Designing a nanobody against a bacterial aldolase

A surface that mixes oily and charged side chains poses a double problem: a binder must cover the nonpolar parts without cutting charges off from water and leaving them unpaired. This site, on a putative bacterial 4-hydroxy-4-methyl-2-oxoglutarate aldolase, is such a surface, with helical leucines set among acidic and basic residues.

Target sequence: MFVVNDMPAQIDGRIVTELEQTCVSTLGHLRDHGFALGLQANKRPLKFVGTAVTVRIPHLDSTAVHMAVDMLRPGDVLVVDQSGDRQRSCFGGLVSYTAKARGAVGAVIDGSINDHDETLAYDFPVISRGFSPLTTRIGGIEGAINVPVTIAGAVVHPGDVVFADSDGAAFLTPEEAVGLGALLKSKEDAEIPARDSISAGGSLAEFSGAASHRP

Starting nanobody: QVQLQESGGGLVQPGGSLRLSCAASGFSISNYLMYWVRQAPGEGREWVSVIDPDGDGTYYADSVKGRFTIARDNVKNTLYLLMDSLKSDDTAVYYCAALNMQVGRGENSFHWGQGTQVTVSS

Every structure and outcome here is computed, not measured. Numbering runs sequentially along each chain rather than by an antibody scheme. Edits are always to the binder, mostly in its recognition loops, CDR1 to CDR3. Each round is compared with the current lead, initially the starting nanobody.

Problem 1. In CDR2, G57 grazes target L183. In CDR3, Q102 hydrogen-bonds to target H33 and the L30 backbone, while R105 lies against target H157 and pairs with D160. Is binding impaired by G57→S + Q102→H + R105→N?

Solution. No, it is predicted to be preserved, and the lead stands. S57 packs against target L183 and H102 hydrogen-bonds to target D32, but N105 loses the salt bridge. Gains and losses may cancel.

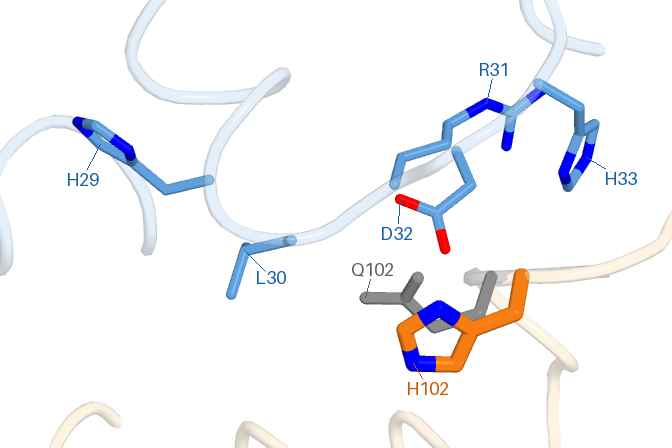
Q102→H near target L30, D32 and H33, with the old side chain gray, the new one orange and target residues blue. Only one of the repeated predictions is pictured each time, with dashes for its possible hydrogen bonds; the description keeps to bonds found in a majority of the models.

Problem 2. M101 rests against target L30, R31 and L180, while G57 skims the surface. Is the G57→S + M101→E variant worth pursuing for binding?

Solution. No, it is predicted to bind far worse. No reliable pose emerges, so there are no contacts to inspect. The cost of burying a carboxylate among leucines makes E101 the likelier cause, though it is not tested alone.

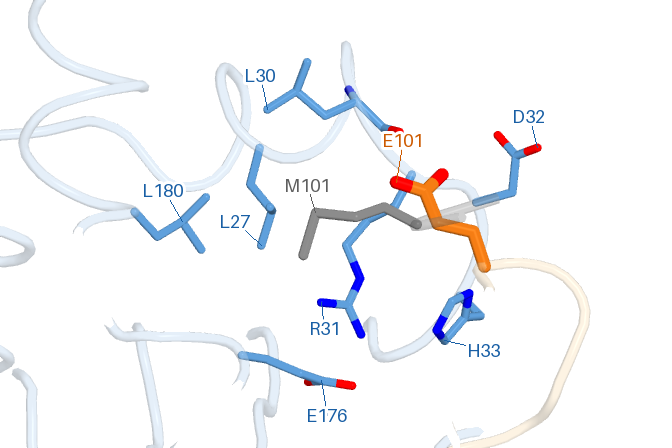
M101→E with target L27, L30, R31, E176 and L180.

Problem 3. G104, in CDR3, only brushes target H33. What's the binding verdict on G104→H?

Solution. Favorable: stronger predicted binding, and this becomes the current lead. H104 packs against target H33, while binder M101 and Q102 gain hydrogen bonds to target R31 and D32, respectively. A side chain here probably helps seat CDR3 along the target loop.

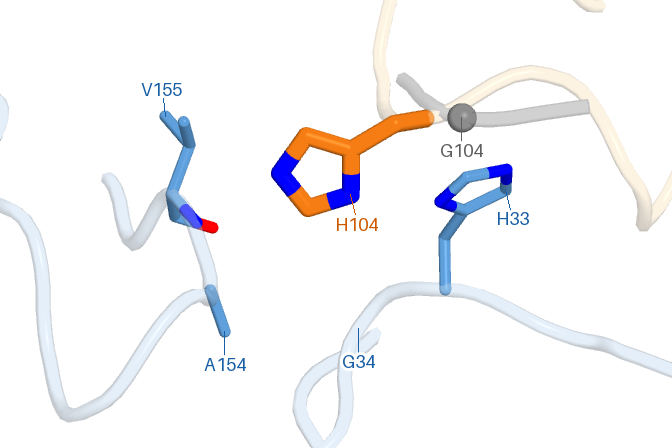
G104→H with target H33, G34 and V155.

Problem 4. Y59 in CDR2 covers target G179 and A182, and F110 in CDR3 leans on target E175. How should Y59→V + F110→H rank against the current lead?

Solution. Level with it in predicted binding, so neither edit is kept. V59 contacts target A182 and L183, and H110 hydrogen-bonds to target E175. Losses elsewhere, including binder D56's salt bridge to target K187, may offset these gains.

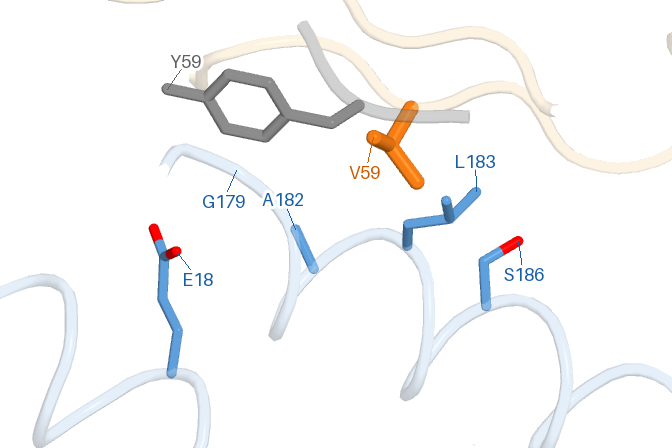
Y59→V with target G179, A182 and L183.

Problem 5. Q102 now hydrogen-bonds to the target backbone at L30 and D32 and lies against R31 and D32. Is Q102→H enhancing, neutral or detrimental for affinity?

Solution. Detrimental, as modelled. H102 still bonds to target D32 and H33, but the bonds to the target backbone disappear. A rigid ring probably cannot reach the main chain as glutamine's flexible amide does.

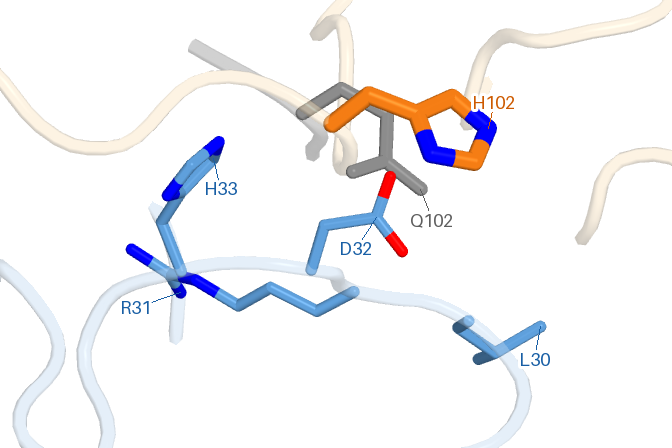
Q102→H with target L30, R31, D32 and H33.

Problem 6. Q102 holds those same backbone bonds, and H104 sits against target H33. Would Q102→R + H104→P likely compromise the binder's hold?

Solution. Unlikely; the hold is predicted to tighten, and both edits enter the lead. R102 forms a salt bridge with target D32, bonds to the H29 backbone and packs against L30. P104 keeps the contact with target H33. Arginine's reach and charge seem suited to this spot, and proline may stiffen the loop, but this round cannot separate their effects.

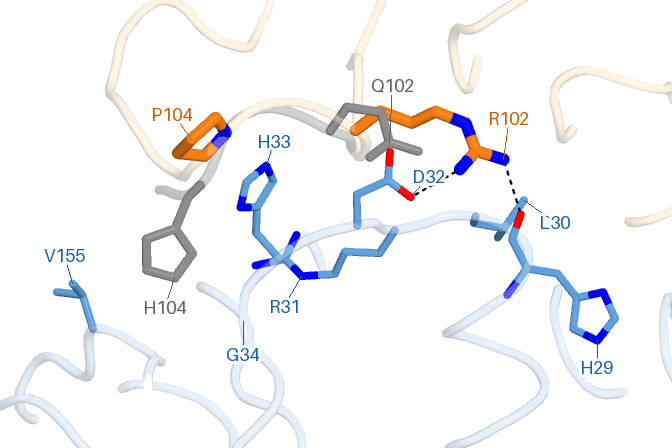
Q102→R + H104→P with target H29, L30, D32 and H33.

Problem 7. R102 engages target H29, L30 and D32, whereas N108 in CDR3 has no lasting partner. Is binding impaired by R102→Q + N108→S?

Solution. Yes, predicted binding is impaired. Q102 recovers its backbone bonds but cannot form the salt bridge, and S108 stays unengaged. Binder M101 also loses contact with target E176 and L180. The missing charge pair is a plausible cause.

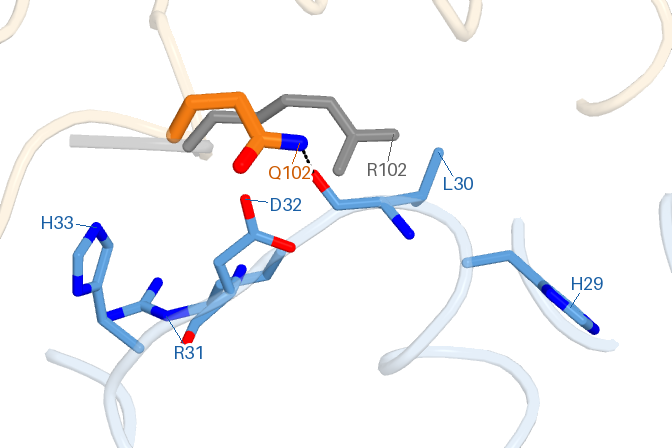
R102→Q with target H29, L30, D32 and H33.

Problem 8. V50 in CDR2 touches target L183, R102 pairs with target D32, and P104 meets target H33. Is V50→F + R102→T + P104→Y worth pursuing?

Solution. No, it is expected to bind worse. F50 reaches target G179 and Y104 reaches target G34 and V155, but T102 makes little contact. The pose shifts, and binder D52 and P53 lose packing. The added bulk apparently fails to repay these losses.

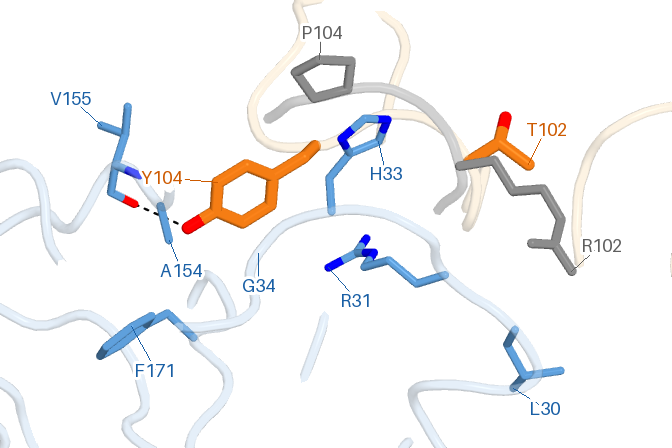
P104→Y + R102→T with target L30, H33, G34 and V155.

Problem 9. R102 grips target H29, L30 and D32, while F110 now only grazes target E175. What's the binding verdict on R102→Y + F110→L?

Solution. Unfavorable: far weaker predicted binding. L110 packs against target E175, but Y102 scarcely reaches arginine's former partners, and the binder shifts. Losing the salt bridge and backbone bond may unseat CDR3, although either edit could contribute.

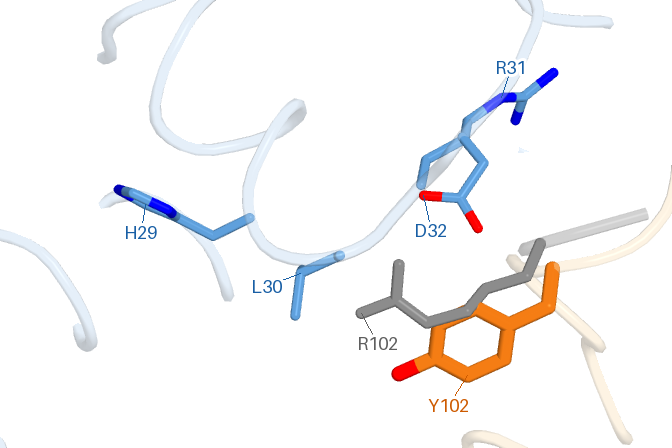
R102→Y with target H29, L30, R31 and D32.

Problem 10. R102 bonds to the target's H29 backbone and pairs with its D32. How should R102→Q alone rank against the current lead?

Solution. Below it in predicted binding. Q102 bonds to the target backbone at L30 and D32, yet binder M101 again loses target E176 and L180. This isolates arginine's advantage, which probably comes from the charge pair and from supporting its neighbor's packing.

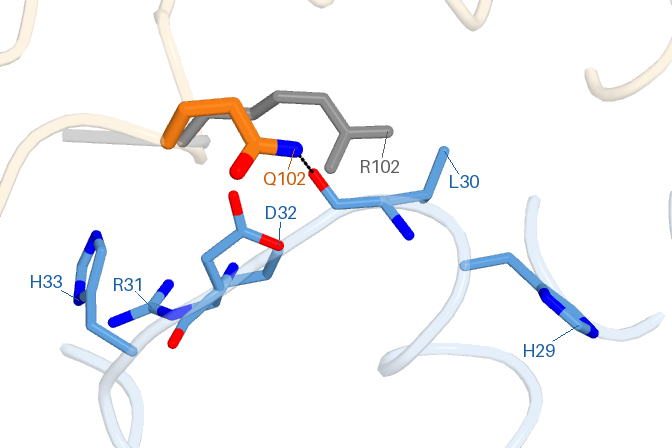
R102→Q with target L30, R31 and D32.

Problem 11. In CDR1, binder L33 contacts target L183, and Y35 skims target E176 and V178. In CDR2, P53 rests on target L30. Is L33→F + Y35→V + P53→D enhancing, neutral or detrimental?

Solution. Strongly detrimental to computed affinity. F33 keeps target L183, but V35 hardly engages, D53 has no stable partner and the pose moves. Reshaped packing or a new charge near a leucine could each be responsible.

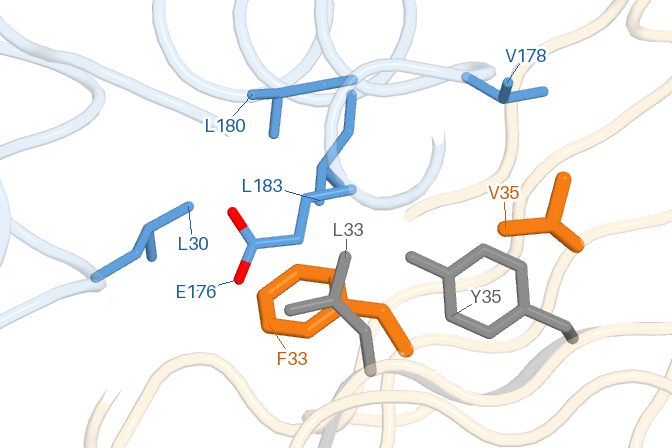
L33→F + Y35→V with target E176, V178 and L183.

Problem 12. Y59 lies over the target helix at G179 and A182. Would Y59→I likely compromise the hold?

Solution. Yes, the modelled hold weakens. I59 contacts target A182 and L183, while binder V50, D52 and P53 lose packing contacts. A flat ring may fit these small helical residues better than a branched chain. Valine's neutral result in round 4 comes with a second edit and a different lead, which may mask a cost.

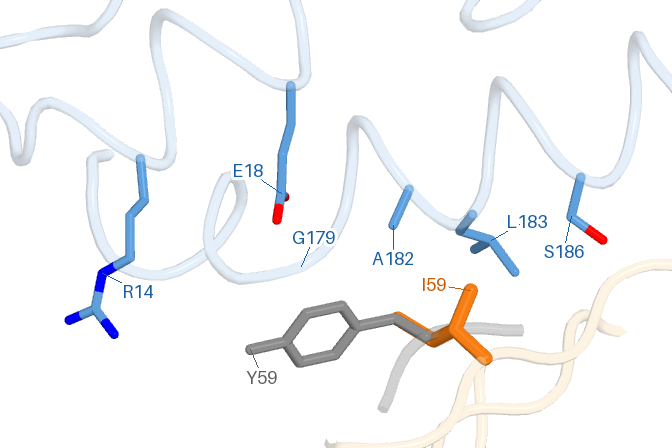
Y59→I with target G179, A182 and L183.

Problem 13. D54 and D56, in CDR2, both form salt bridges with target K187. Is binding impaired by D54→E + D56→T?

Solution. No, predicted binding is preserved, and the lead is unchanged. E54 keeps a salt bridge, and T56 hydrogen-bonds to the same lysine. This spot seems to accept different polar partners, at least while an acid remains nearby.

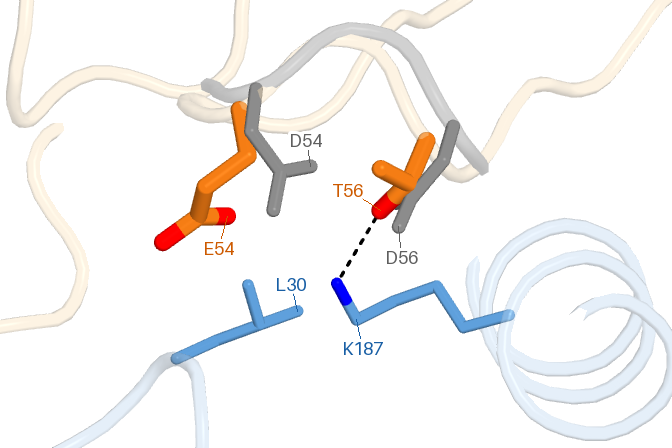
D54→E + D56→T with target L30 and K187.

Problem 14. In CDR2, T58's backbone bonds to target S186. M101 touches target L30, R31, E176 and L180, and N108 is unengaged. Is T58→I + M101→F + N108→R worth pursuing?

Solution. Yes, it is predicted to bind better, and all three edits join the lead. F101 keeps methionine's contacts and adds target L27. R108 pairs with target E176, despite approaching the like-charged R31. I58 makes little contact, and binder D56 now bonds to target S186. Fuller nonpolar packing and the new salt bridge may both help, but neither is isolated.

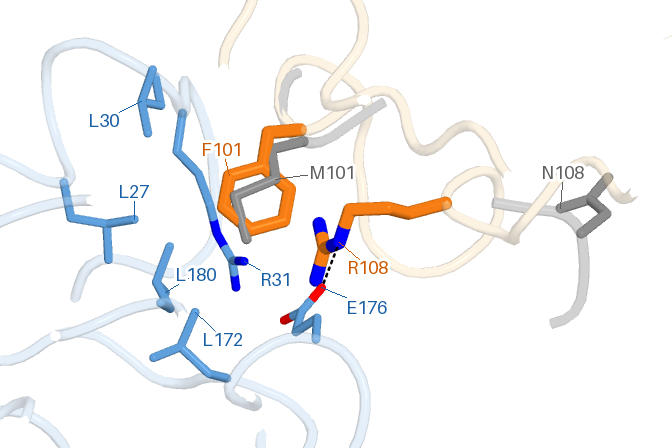
M101→F + N108→R with target L27, L30, R31, E176 and L180.

Problem 15. P104 rests against target H33, and R108 pairs with target E176. What's the binding verdict on P104→G + R108→S?

Solution. Unfavorable: weaker predicted binding. G104's backbone bonds to target R31 and H33, but S108 loses the salt bridge, and binder R102 and R105 lose packing. A looser loop, the missing charge or both could explain it.

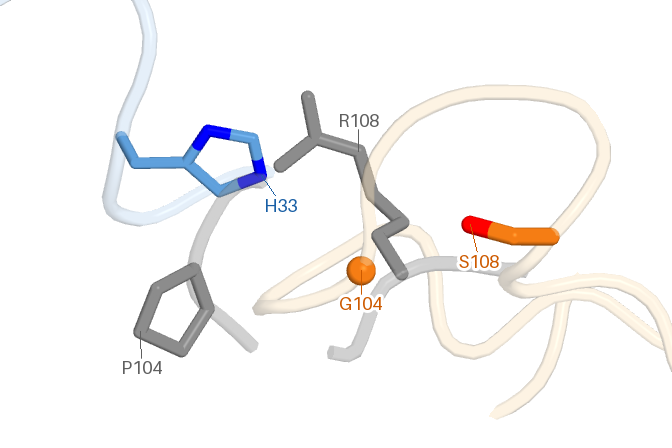
P104→G + R108→S near target H33, with the old binder laid onto the new pose.

Problem 16. I51, in CDR2, makes only glancing contact with target L183. How should I51→Y rank against the current lead?

Solution. Far below it in predicted binding. Y51 has no lasting target contact, and binder D62 loses its salt bridge to target R14. The contacts hardly explain so large a drop; the ring may disturb the nanobody's own packing.

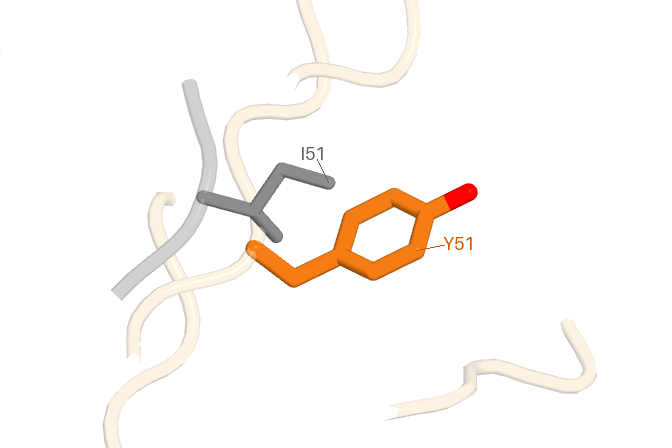
I51→Y, with no target residue close enough to be drawn.

Problem 17. F101 nestles among target L27, L30, R31, E176 and L180, P104 meets target H33, and R108 pairs with target E176. Is F101→M + P104→G + R108→S enhancing, neutral or detrimental?

Solution. Detrimental to predicted affinity, so the lead stands. M101 misses target L27 and E176, G104 only brushes target H33, and S108 is unpaired. Thinner contact across CDR3 is the likely reason.

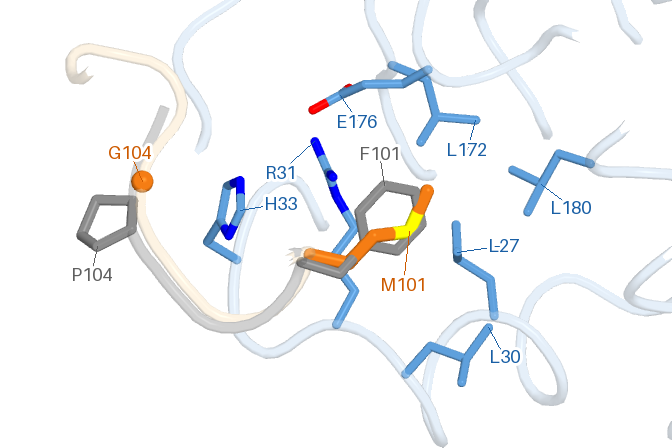
F101→M + P104→G with target L27, L30, H33 and L180.

The best design overall comes from round 14 and is predicted to bind far better than the start. Its net edits are T58→I + M101→F + Q102→R + G104→P + N108→R.

Final sequence: QVQLQESGGGLVQPGGSLRLSCAASGFSISNYLMYWVRQAPGEGREWVSVIDPDGDGIYYADSVKGRFTIARDNVKNTLYLLMDSLKSDDTAVYYCAALNFRVPRGERSFHWGQGTQVTVSS

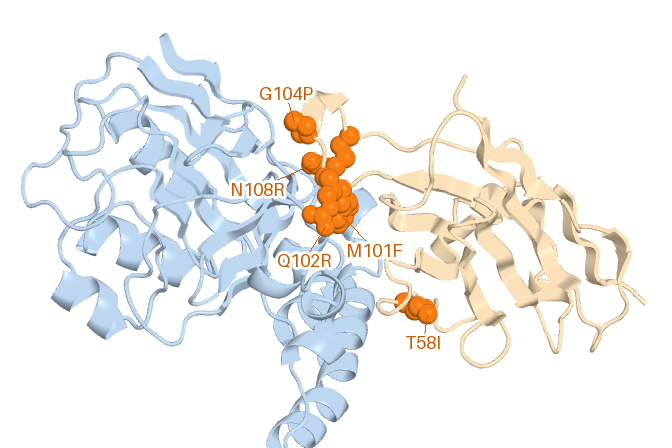
The final complex, with the target pale blue, the binder pale orange and side chains that differ from the start as orange spheres.

The predictions favor a CDR3 that combines nonpolar packing with positive charges facing the target's acids. Binder position 101 suits a large hydrophobic side chain among target L27, L30 and L180. Position 102 prefers arginine, paired with target D32, and position 104 a side chain against target H33, such as histidine or proline. Arginines at 105 and 108 meet target D160 and E176. Of these choices, only arginine at 102 and histidine at 104 have support from single edits.

Elsewhere, the predictions favor keeping binder I51 and Y59, nonpolar contact from V50 to target L183, and acidic or polar CDR2 partners for target K187. Framework W47 covers target E175 and V178, and framework D62 pairs with target R14. The modelled outcomes argue against tyrosine at binder position 51 or giving up R102 and, less directly, against acids at 53 or 101. Extra contacts are not expected to pay when they come at the cost of the existing pose.